The target is bacterial ribosome-binding factor A.

Target sequence: MSQGSRRERVADLLRSELSELLTRTVKDPGLGFVTLTRVDLTADLQHARVYYTCIGDQQACQNSAKALERAAPFLRRQIGKRLHLKRIPELRFNFDESIGHHERIQELLDGLGLSAQANQATLNDDDAE

Starting binder: QSLADRVADVVRKKLRKLKKEGKLKEAKVKDVDVDIEPNGDINIEVHMNEEDLKKYAKEILEEVKKEIKGVKIKNLVGVDKNGNAYFYEFPNQ

Predicted structure:
């Protein structure tokens, strides 16, 4: 209860704070639509594996992976400023393969035309910019 | 004095010069953070807007390389007054 419960609370706090930083603070055009799903902390709290999903083709997800890796030192420093932890873990971002099967099912449904109207709505003329 | 502190001092000095020359609009020239990864890659965080970062990132990086030999600078991050972080990667080092 004591150590495992604290580790789970810290992991959830990291996920929440990192999600906010990625949404509101990181301005990197390579960063696409990513969602942080969970954080695994090592027992000594020195390393955190931050799992994520992304929406898009293979290139978009690769670009997001690079953007996350590039931001990791900055994100760790920001977490250190926001949290009162004795040790701030190093961050490593990993694609969440356990969730990817759900995304494939969802993409198959989308490919059958169930989200064709949403695609047209998102196609409003970005070339005007 | 650690390598991180030396890099930060060089960056601060360069930012103060740019600010005295009227080239930086919203910079907090004292607020420089430096992180050195285990492989020696150096990441620098400065506080300036995106426009100034784009204009002066190369000058800042070259000043560090001029003053401190053997450094490999991976990223320069600029944080503006609204808290937005913009990333400049220095290629081909």
């Amino acid at each position: 209860m004591s150590q495992g419960s604290r580790r789970e609370r810290v992991a959830d706090l990291l996920r929440s704070e990192l999600s906010e930083l990625l949404t509101r603070t990181v301005k990197d055009p390579g960063l696409g639509f990513v969602t942080l799903t969970r954080v695994d902390l090592t027992a000594d709290l020195q390393h955190a594996r931050v799992y994520y999903t992304c929406i898009g083709d293979q290139q978009a997800c690769q670009n997001s992976a690079k953007a996350l890796e590039r931001a990791a030192p900055f994100l760790r420093r920001q977490i250190g400023k926001r949290l009162h932890l004795k040790r701030i873990p190093e961050l490593r971002f990993n694609f969440d393969e356990s969730i990817g099967h759900h995304e494939r099912i969802q993409e198959l449904l989308d490919g059958l035309g169930l989200s064709a109207q949403a695609n047209q709505a998102t196609l409003n003329d970005d070339d005007a910019e | 004095q650690s390598l991180a502190d030396r890099v930060a001092d060089v960056v601060r000095k360069k930012l103060r010069k740019l600010k005295k020359e009227g080239k930086l609009k919203e910079a907090k020239v004292k607020d420089v953070d430096v992180d050195i990864e285990p492989n020696g890659d150096i990441n620098i965080e400065v506080h300036m807007n995106e426009e100034d970062l784009k204009k002066y990132a190369k000058e800042i990086l070259e000043e560090v390389k001029k003053e401190i030999k053997g450094v490999k600078i991976k990223n320069l991050v600029g944080v503006d007054k609204n808290g937005n972080a913009y990333f400049y990667e220095f290629p081909n080092q």

All structures and binding outcomes here come from a model; none has been measured.

Q: The starting binder is our template, the best design so far. It receives threonine in place of Asp33, serine in place of Glu45, glutamate in place of Asn75 and threonine in place of Ala85. On the target, Asp33 forms a salt bridge with Lys81 and Glu45 with Arg77, Asn75 touches Arg70, and Ala85 lies against Thr25 and Phe74. For predicted binding, is this variant an upgrade or a downgrade?

A: A large downgrade. The model cannot place it on the target with confidence. Removing acids that face positive charges may contribute, but no single mutation can be blamed.

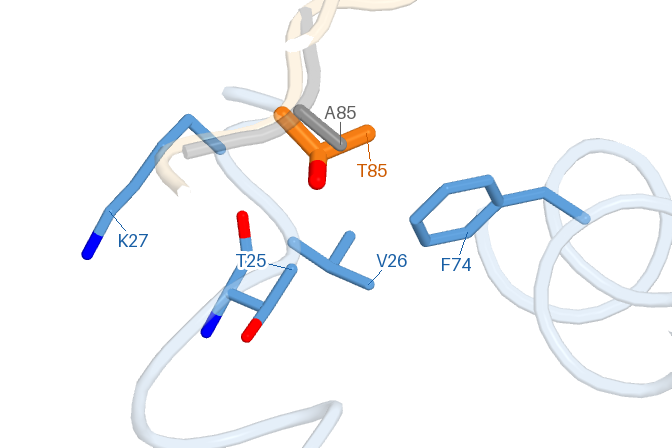
Threonine in place of Ala85 near target Thr25 and Phe74, overlaid on the template's pose, with the old side chain gray, the new one orange and target residues blue. Throughout, dashed lines are the polar contacts of just the one model drawn; only those that persist from model to model count as bonds in the text.

Q: Ala85, on the binder's fourth strand, also makes backbone hydrogen bonds with the target's Thr25 and Lys27. Would glutamate in place of Ala85, alone, be a predicted gain or loss?

A: A heavy loss, with no reliable bound arrangement. Backbone pairing holds this position close to the target, probably leaving little room for a long, charged side chain.

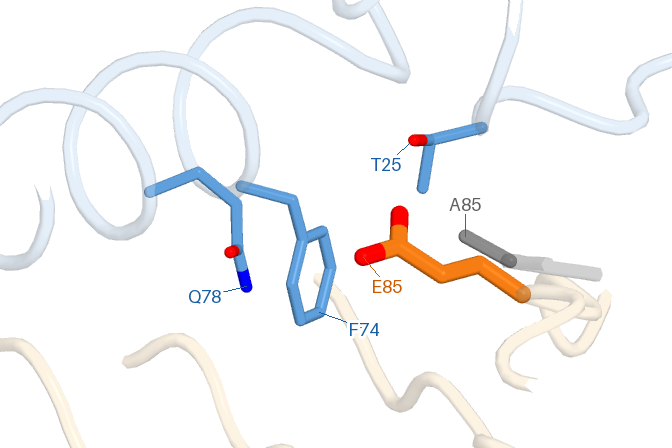
Glutamate in place of Ala85, with target Thr25, Phe74 and Gln78.

Q: Glu45, on the second strand, rests on the target's Phe74 while pairing with Arg77. Might a variant with aspartate in place of Glu45 be expected to bind more poorly?

A: No; it should bind better, and it becomes the template. The shorter acid keeps both contacts. Elsewhere, binder Asp33 stops resting on target Arg77, and binder Glu89 comes near the like-charged target Asp28. These shifts do not explain the improvement.

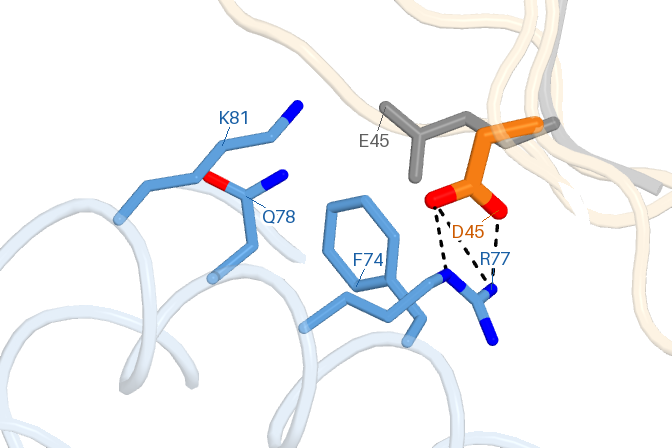
Aspartate in place of Glu45, with target Phe74, Arg77 and Lys81.

Q: Lys13, in the binder's first helix, has no steady contact with the target. Is arginine in place of Lys13 a predicted upgrade or downgrade?

A: Neither; a sideways move, so the template stays. Arginine keeps the charge and likewise finds no lasting partner on the target.

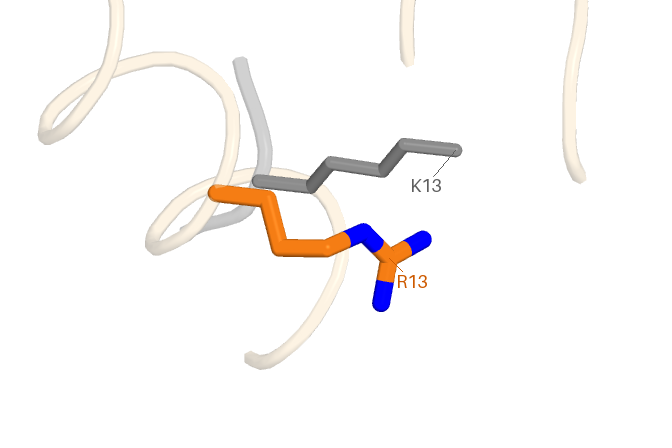
Arginine in place of Lys13, with no target residue near enough to draw.

Q: Asn75, on the third strand, now hydrogen-bonds to the backbone of the target's Arg70. Would glutamine in place of Asn75 be a gain or a loss for modelled binding?

A: A gain, and it is carried forward. The longer amide keeps the hydrogen bond. Binder Phe87 trades contact with target Arg70 for Val26, while binder Glu89 settles against Arg70 and away from Asp28. The extra reach may let the binder sit with less charge repulsion.

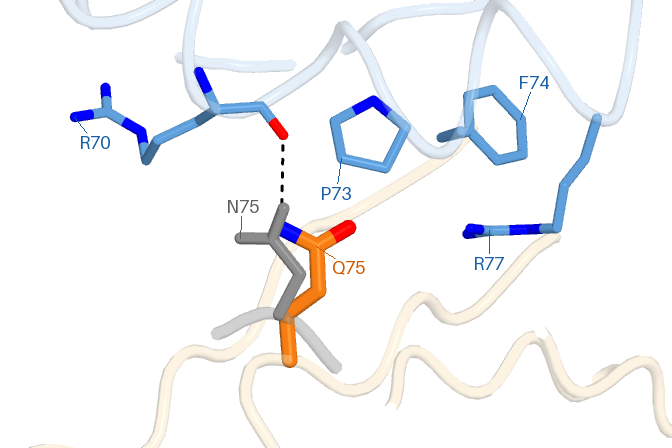
Glutamine in place of Asn75, with target Arg70, Pro73 and Phe74.

Q: Consider asparagine in place of Asp35, leucine in place of Pro38, serine in place of Asp45 and tyrosine in place of Phe87. Both aspartates form salt bridges with the target's Arg77, Pro38 grazes its Glu90, and Phe87 nestles against its Val26, Ala71 and Phe74. Might we expect poorer binding?

A: Yes, far poorer binding is expected, and no convincing complex forms. Neutralizing Arg77's partners or adding a hydroxyl at a greasy patch could each be costly; this variant cannot separate them.

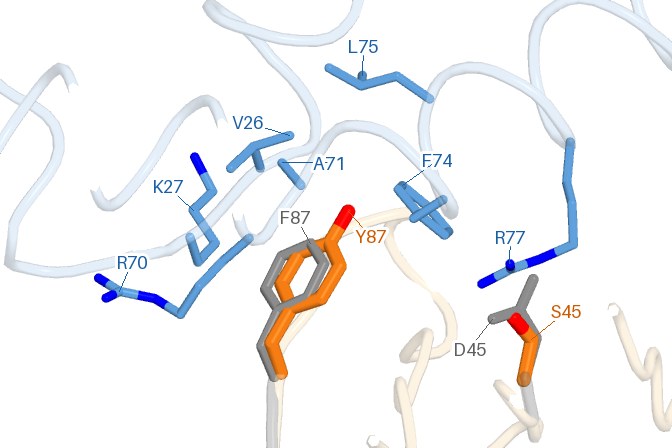
Tyrosine in place of Phe87 and serine in place of Asp45, overlaid on the template's pose, with target Val26, Ala71, Phe74 and Arg77.

Q: Val77, on the binder's third strand, leans on the target's Phe74. Is methionine in place of Val77 a predicted upgrade or downgrade?

A: A steep downgrade, with no dependable placement. Methionine is also nonpolar, so the trouble may be fitting its longer chain among this template's neighbouring residues.

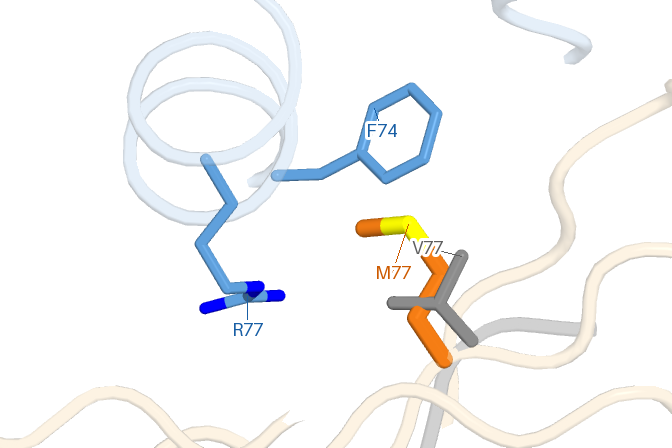
Methionine in place of Val77, with target Phe74 and Arg77.

Q: Phe87, on the fourth strand, covers the target's Val26, Ala71 and Phe74. Would glutamate in place of Phe87 be a predicted gain or loss?

A: A large loss, leaving the binder's position uncertain. A carboxylate prefers water and is probably a poor substitute for a ring against these nonpolar residues.

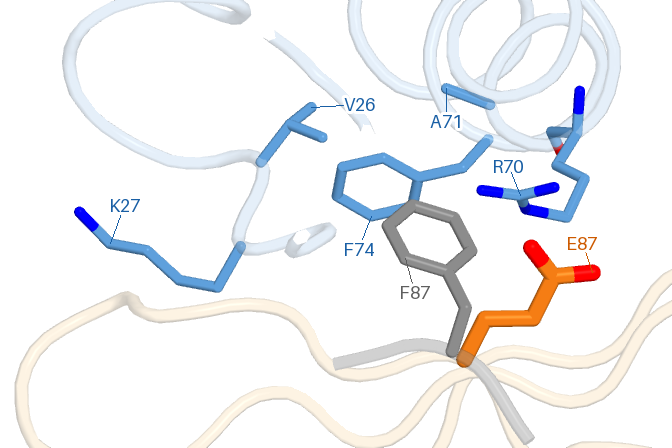
Glutamate in place of Phe87, with target Val26, Ala71 and Phe74.

Q: Valine in place of Phe87 offers the same patch a smaller, nonpolar side chain. Might this variant be expected to bind more poorly?

A: Yes, much more poorly, by prediction. Valine only brushes the target's Arg70 and loses the ring's contacts. Being greasy seems insufficient without the reach to fill the space.

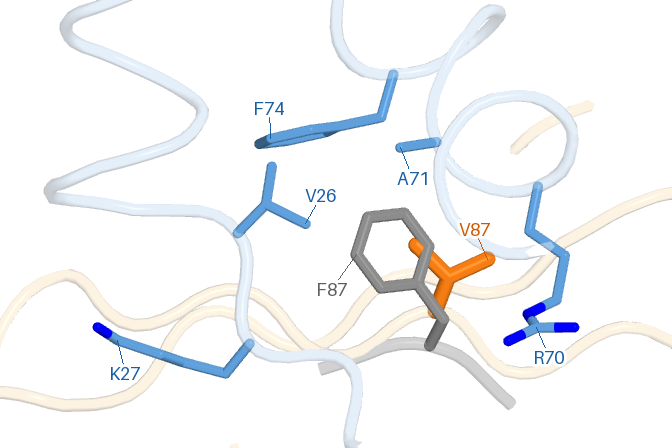
Valine in place of Phe87, with target Val26, Arg70 and Phe74.

Q: Take methionine in place of Pro38, proline in place of Gly83, arginine in place of Asn84 and phenylalanine in place of Tyr86. On the target, Pro38 skims Glu90, Gly83 skims Thr25, and the other two lie against Lys27. For modelled binding, upgrade or downgrade?

A: A downgrade. Met38 has no steady contact, Pro83 grazes target Arg24 and Thr25, and Arg84 and Phe86 still meet Lys27. Proline may strain the strand, or arginine may repel that lysine, but neither is tested alone.

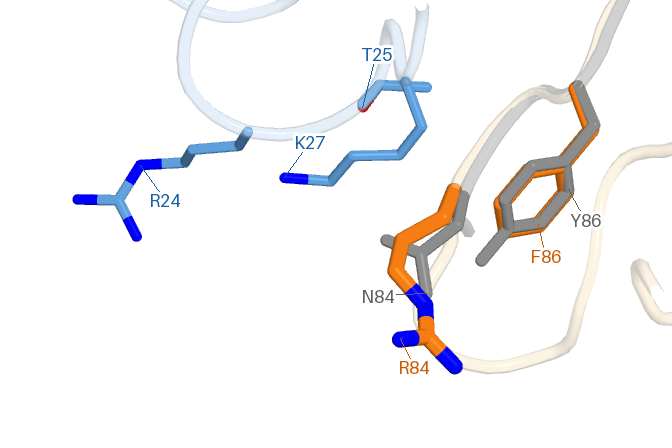
Arginine in place of Asn84 and phenylalanine in place of Tyr86, with target Arg24, Thr25 and Lys27.

Q: Next come isoleucine in place of Glu37, leucine in place of Val77, threonine in place of Gly83 and glutamine in place of Asn84. On the target, Glu37 and Gly83 lightly touch Pro73 and Thr25 respectively, Val77 meets Phe74, and Asn84 meets Lys27. Would this be a predicted gain or loss?

A: A severe loss, with no trustworthy bound structure. Added bulk at positions 77 and 83 might crowd the interface, though the cause remains open.

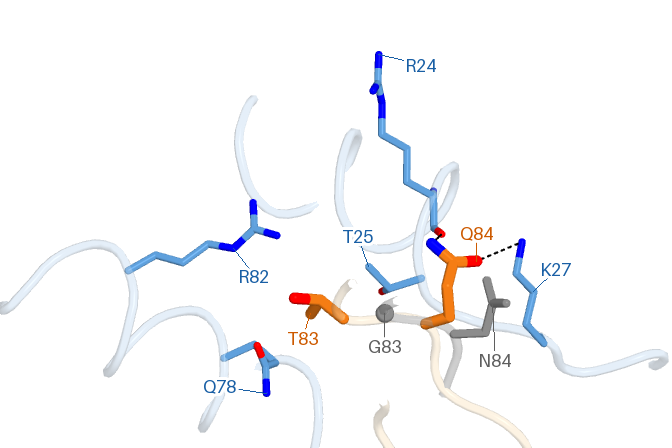
Glutamine in place of Asn84 and threonine in place of Gly83, with target Arg24, Thr25 and Lys27.

Q: Ala27 sits in a binder loop, without lasting target contact. Might valine in place of Ala27 be expected to weaken binding?

A: No; predicted binding is similar, and the template is unchanged. Valine does not engage the target either.

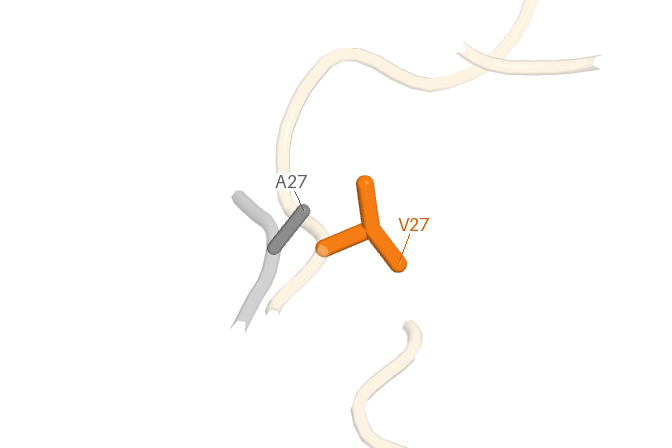
Valine in place of Ala27, with no target residue within drawing range.

Q: Alanine in place of Phe87 leaves a methyl group where the ring meets the target's Val26, Ala71 and Phe74. Is that a predicted upgrade or downgrade?

A: A large downgrade. Alanine holds no steady contact, and binder Asp35 switches its salt bridge from target Arg77 to Arg76. Together with glutamate and valine, this suggests that the position needs a large hydrophobic group.

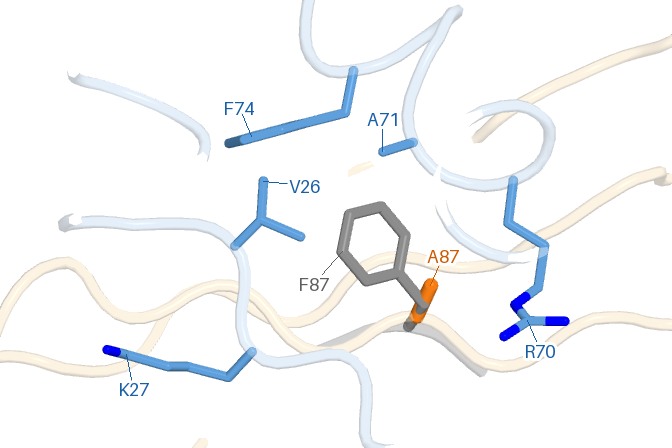
Alanine in place of Phe87, with target Val26, Ala71 and Phe74.

Q: Try tyrosine in place of Asp35, phenylalanine in place of Tyr56, isoleucine in place of Val79 and tryptophan in place of Tyr86. Asp35 pairs with target Arg77, Tyr56 has no steady target contact, Val79 touches target Phe74, and Tyr86 touches target Lys27. Would modelled binding gain or lose?

A: It loses heavily. Ile79 and Trp86 keep the old partners, and Phe56 still has none. Tyr35 lies against Arg77 but cannot form a salt bridge, which may account for part of the drop.

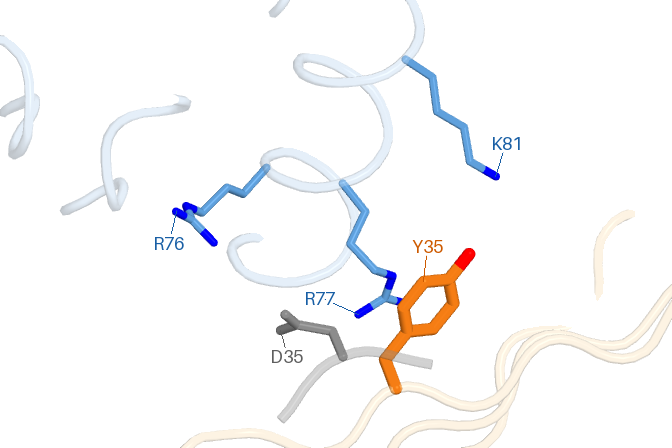
Tyrosine in place of Asp35, with target Arg76, Arg77 and Lys81.

Q: Now take isoleucine in place of Arg12, leucine in place of Asn43, isoleucine in place of Val79 and valine in place of Ala85. Arg12 has no regular partner on the target, Asn43 brushes its Pro73 and Arg77, Val79 meets its Phe74, and Ala85 pairs with its Thr25 and Lys27 backbone. Might poorer binding be expected?

A: Yes, far poorer binding is predicted. Yet Leu43 rests on Pro73, Ile79 and Val85 keep the earlier contacts, and Ile12 remains uninvolved. The contacts offer no clear explanation, though extra bulk around target Phe74 is a possibility.

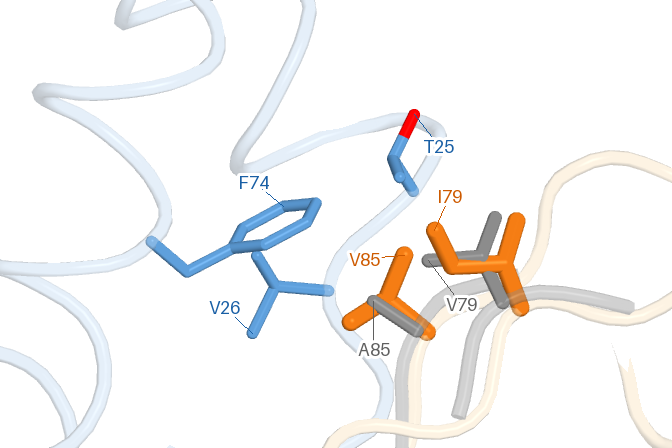
Valine in place of Ala85 and isoleucine in place of Val79, with target Thr25, Val26 and Phe74.

Q: This variant has glutamate in place of each of Asp5, Asp31 and Asp45, and methionine in place of Val77. Asp5 and Asp31 have no steady target contact; Asp45 and Val77 touch the target's Phe74, and Asp45 also pairs with its Arg77. For predicted binding, upgrade or downgrade?

A: An upgrade, and it becomes the template. Glu5 and Glu31 remain uninvolved. Glu45 lies along target Arg77, keeping the salt bridge, while Met77 rests on target Pro73. Binder Asp35 moves from Arg77 to Pro73, Asp33 leaves target Lys81 and leans on Arg77, and binder Lys74 gains a salt bridge with target Glu69. Methionine alone fares badly, so its fit apparently depends on the accompanying mutations, perhaps Glu45.

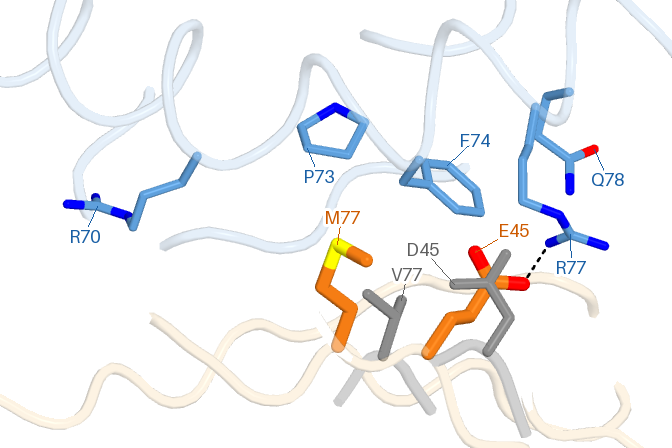
Glutamate in place of Asp45 and methionine in place of Val77, with target Pro73, Phe74 and Arg77.

Q: Glu45 now both flanks and pairs with the target's Arg77. Would asparagine in place of Glu45 be a predicted gain or loss?

A: A large loss, with no well-defined complex. Both aspartate and glutamate have served here, so the missing negative charge is the likelier cause, although asparagine is also shorter.

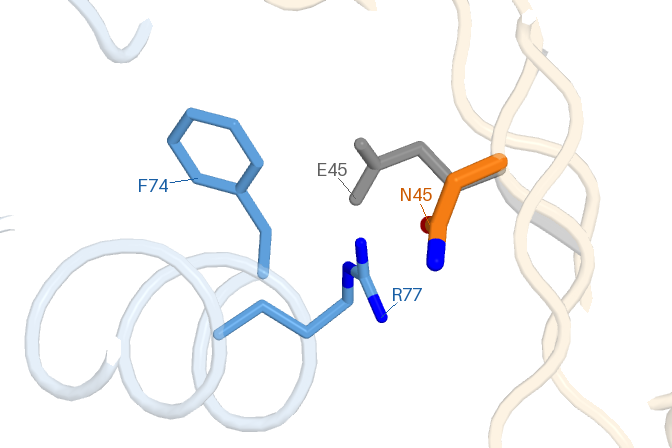
Asparagine in place of Glu45, with target Phe74 and Arg77.

Q: Consider glutamine in place of Met77, serine in place of Gly83, isoleucine in place of Ala85 and methionine in place of Tyr86. On the target, Met77 touches Pro73, Gly83 grazes Thr25 and Phe74, Ala85 abuts Phe74 while pairing with the Thr25 and Lys27 backbone, and Tyr86 meets Lys27. Might this variant be expected to bind more poorly?

A: Yes, much poorer binding is expected, and the model finds no secure placement. Polarity at position 77 and bulk at 85 are plausible causes, neither isolated here.

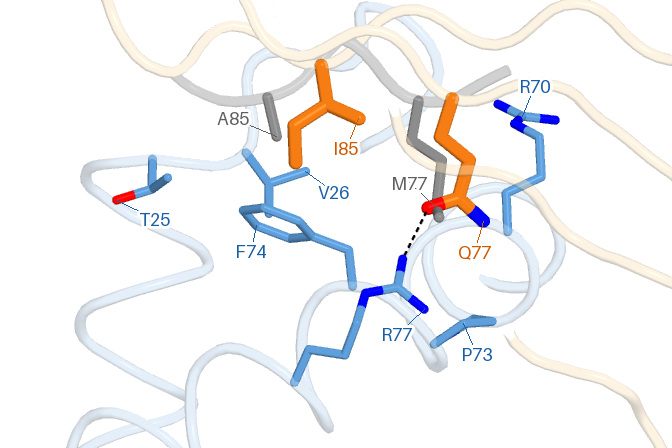
Isoleucine in place of Ala85 and glutamine in place of Met77, with target Thr25, Pro73 and Phe74.

The best design overall carries Glu5, Glu31, Gln75 and Met77, with position 45 back at its original glutamate. It is predicted to bind far better than the starting binder, through a confidently modelled interface.

Final binder: QSLAERVADVVRKKLRKLKKEGKLKEAKVKEVDVDIEPNGDINIEVHMNEEDLKKYAKEILEEVKKEIKGVKIKQLMGVDKNGNAYFYEFPNQ

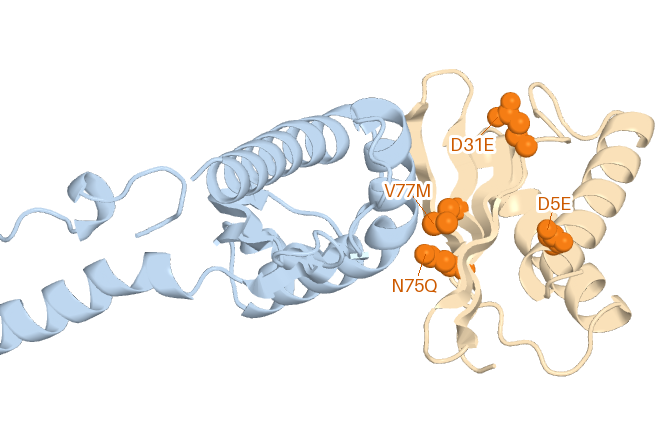
The final complex, with the target pale blue, the binder pale orange and side chains that differ from the start as orange spheres.

What does this target want from a binder? The predictions favor a sheet laid against the target's helix from Glu69 to Arg77, with one strand pairing with the backbone at Thr25 and Lys27. On that strand, they favor a small alanine at binder position 85, flanked by Asn84 and Tyr86 against target Lys27, and a large nonpolar phenylalanine at 87, reaching target Val26 and Ala71. Binder Val79 covers target Phe74, and Met77 suits target Pro73, though only with its accompanying mutations.

Around this core, the predictions favor an acid at binder position 45, joined by Asp33, for target Arg77. Binder Gln75 and Glu89 engage target Arg70, and binder Lys74 pairs with target Glu69. They argue against neutralizing position 45, shrinking or charging position 87, and putting glutamate at 85. Every other enlargement of Ala85 also fares badly, though always alongside other mutations.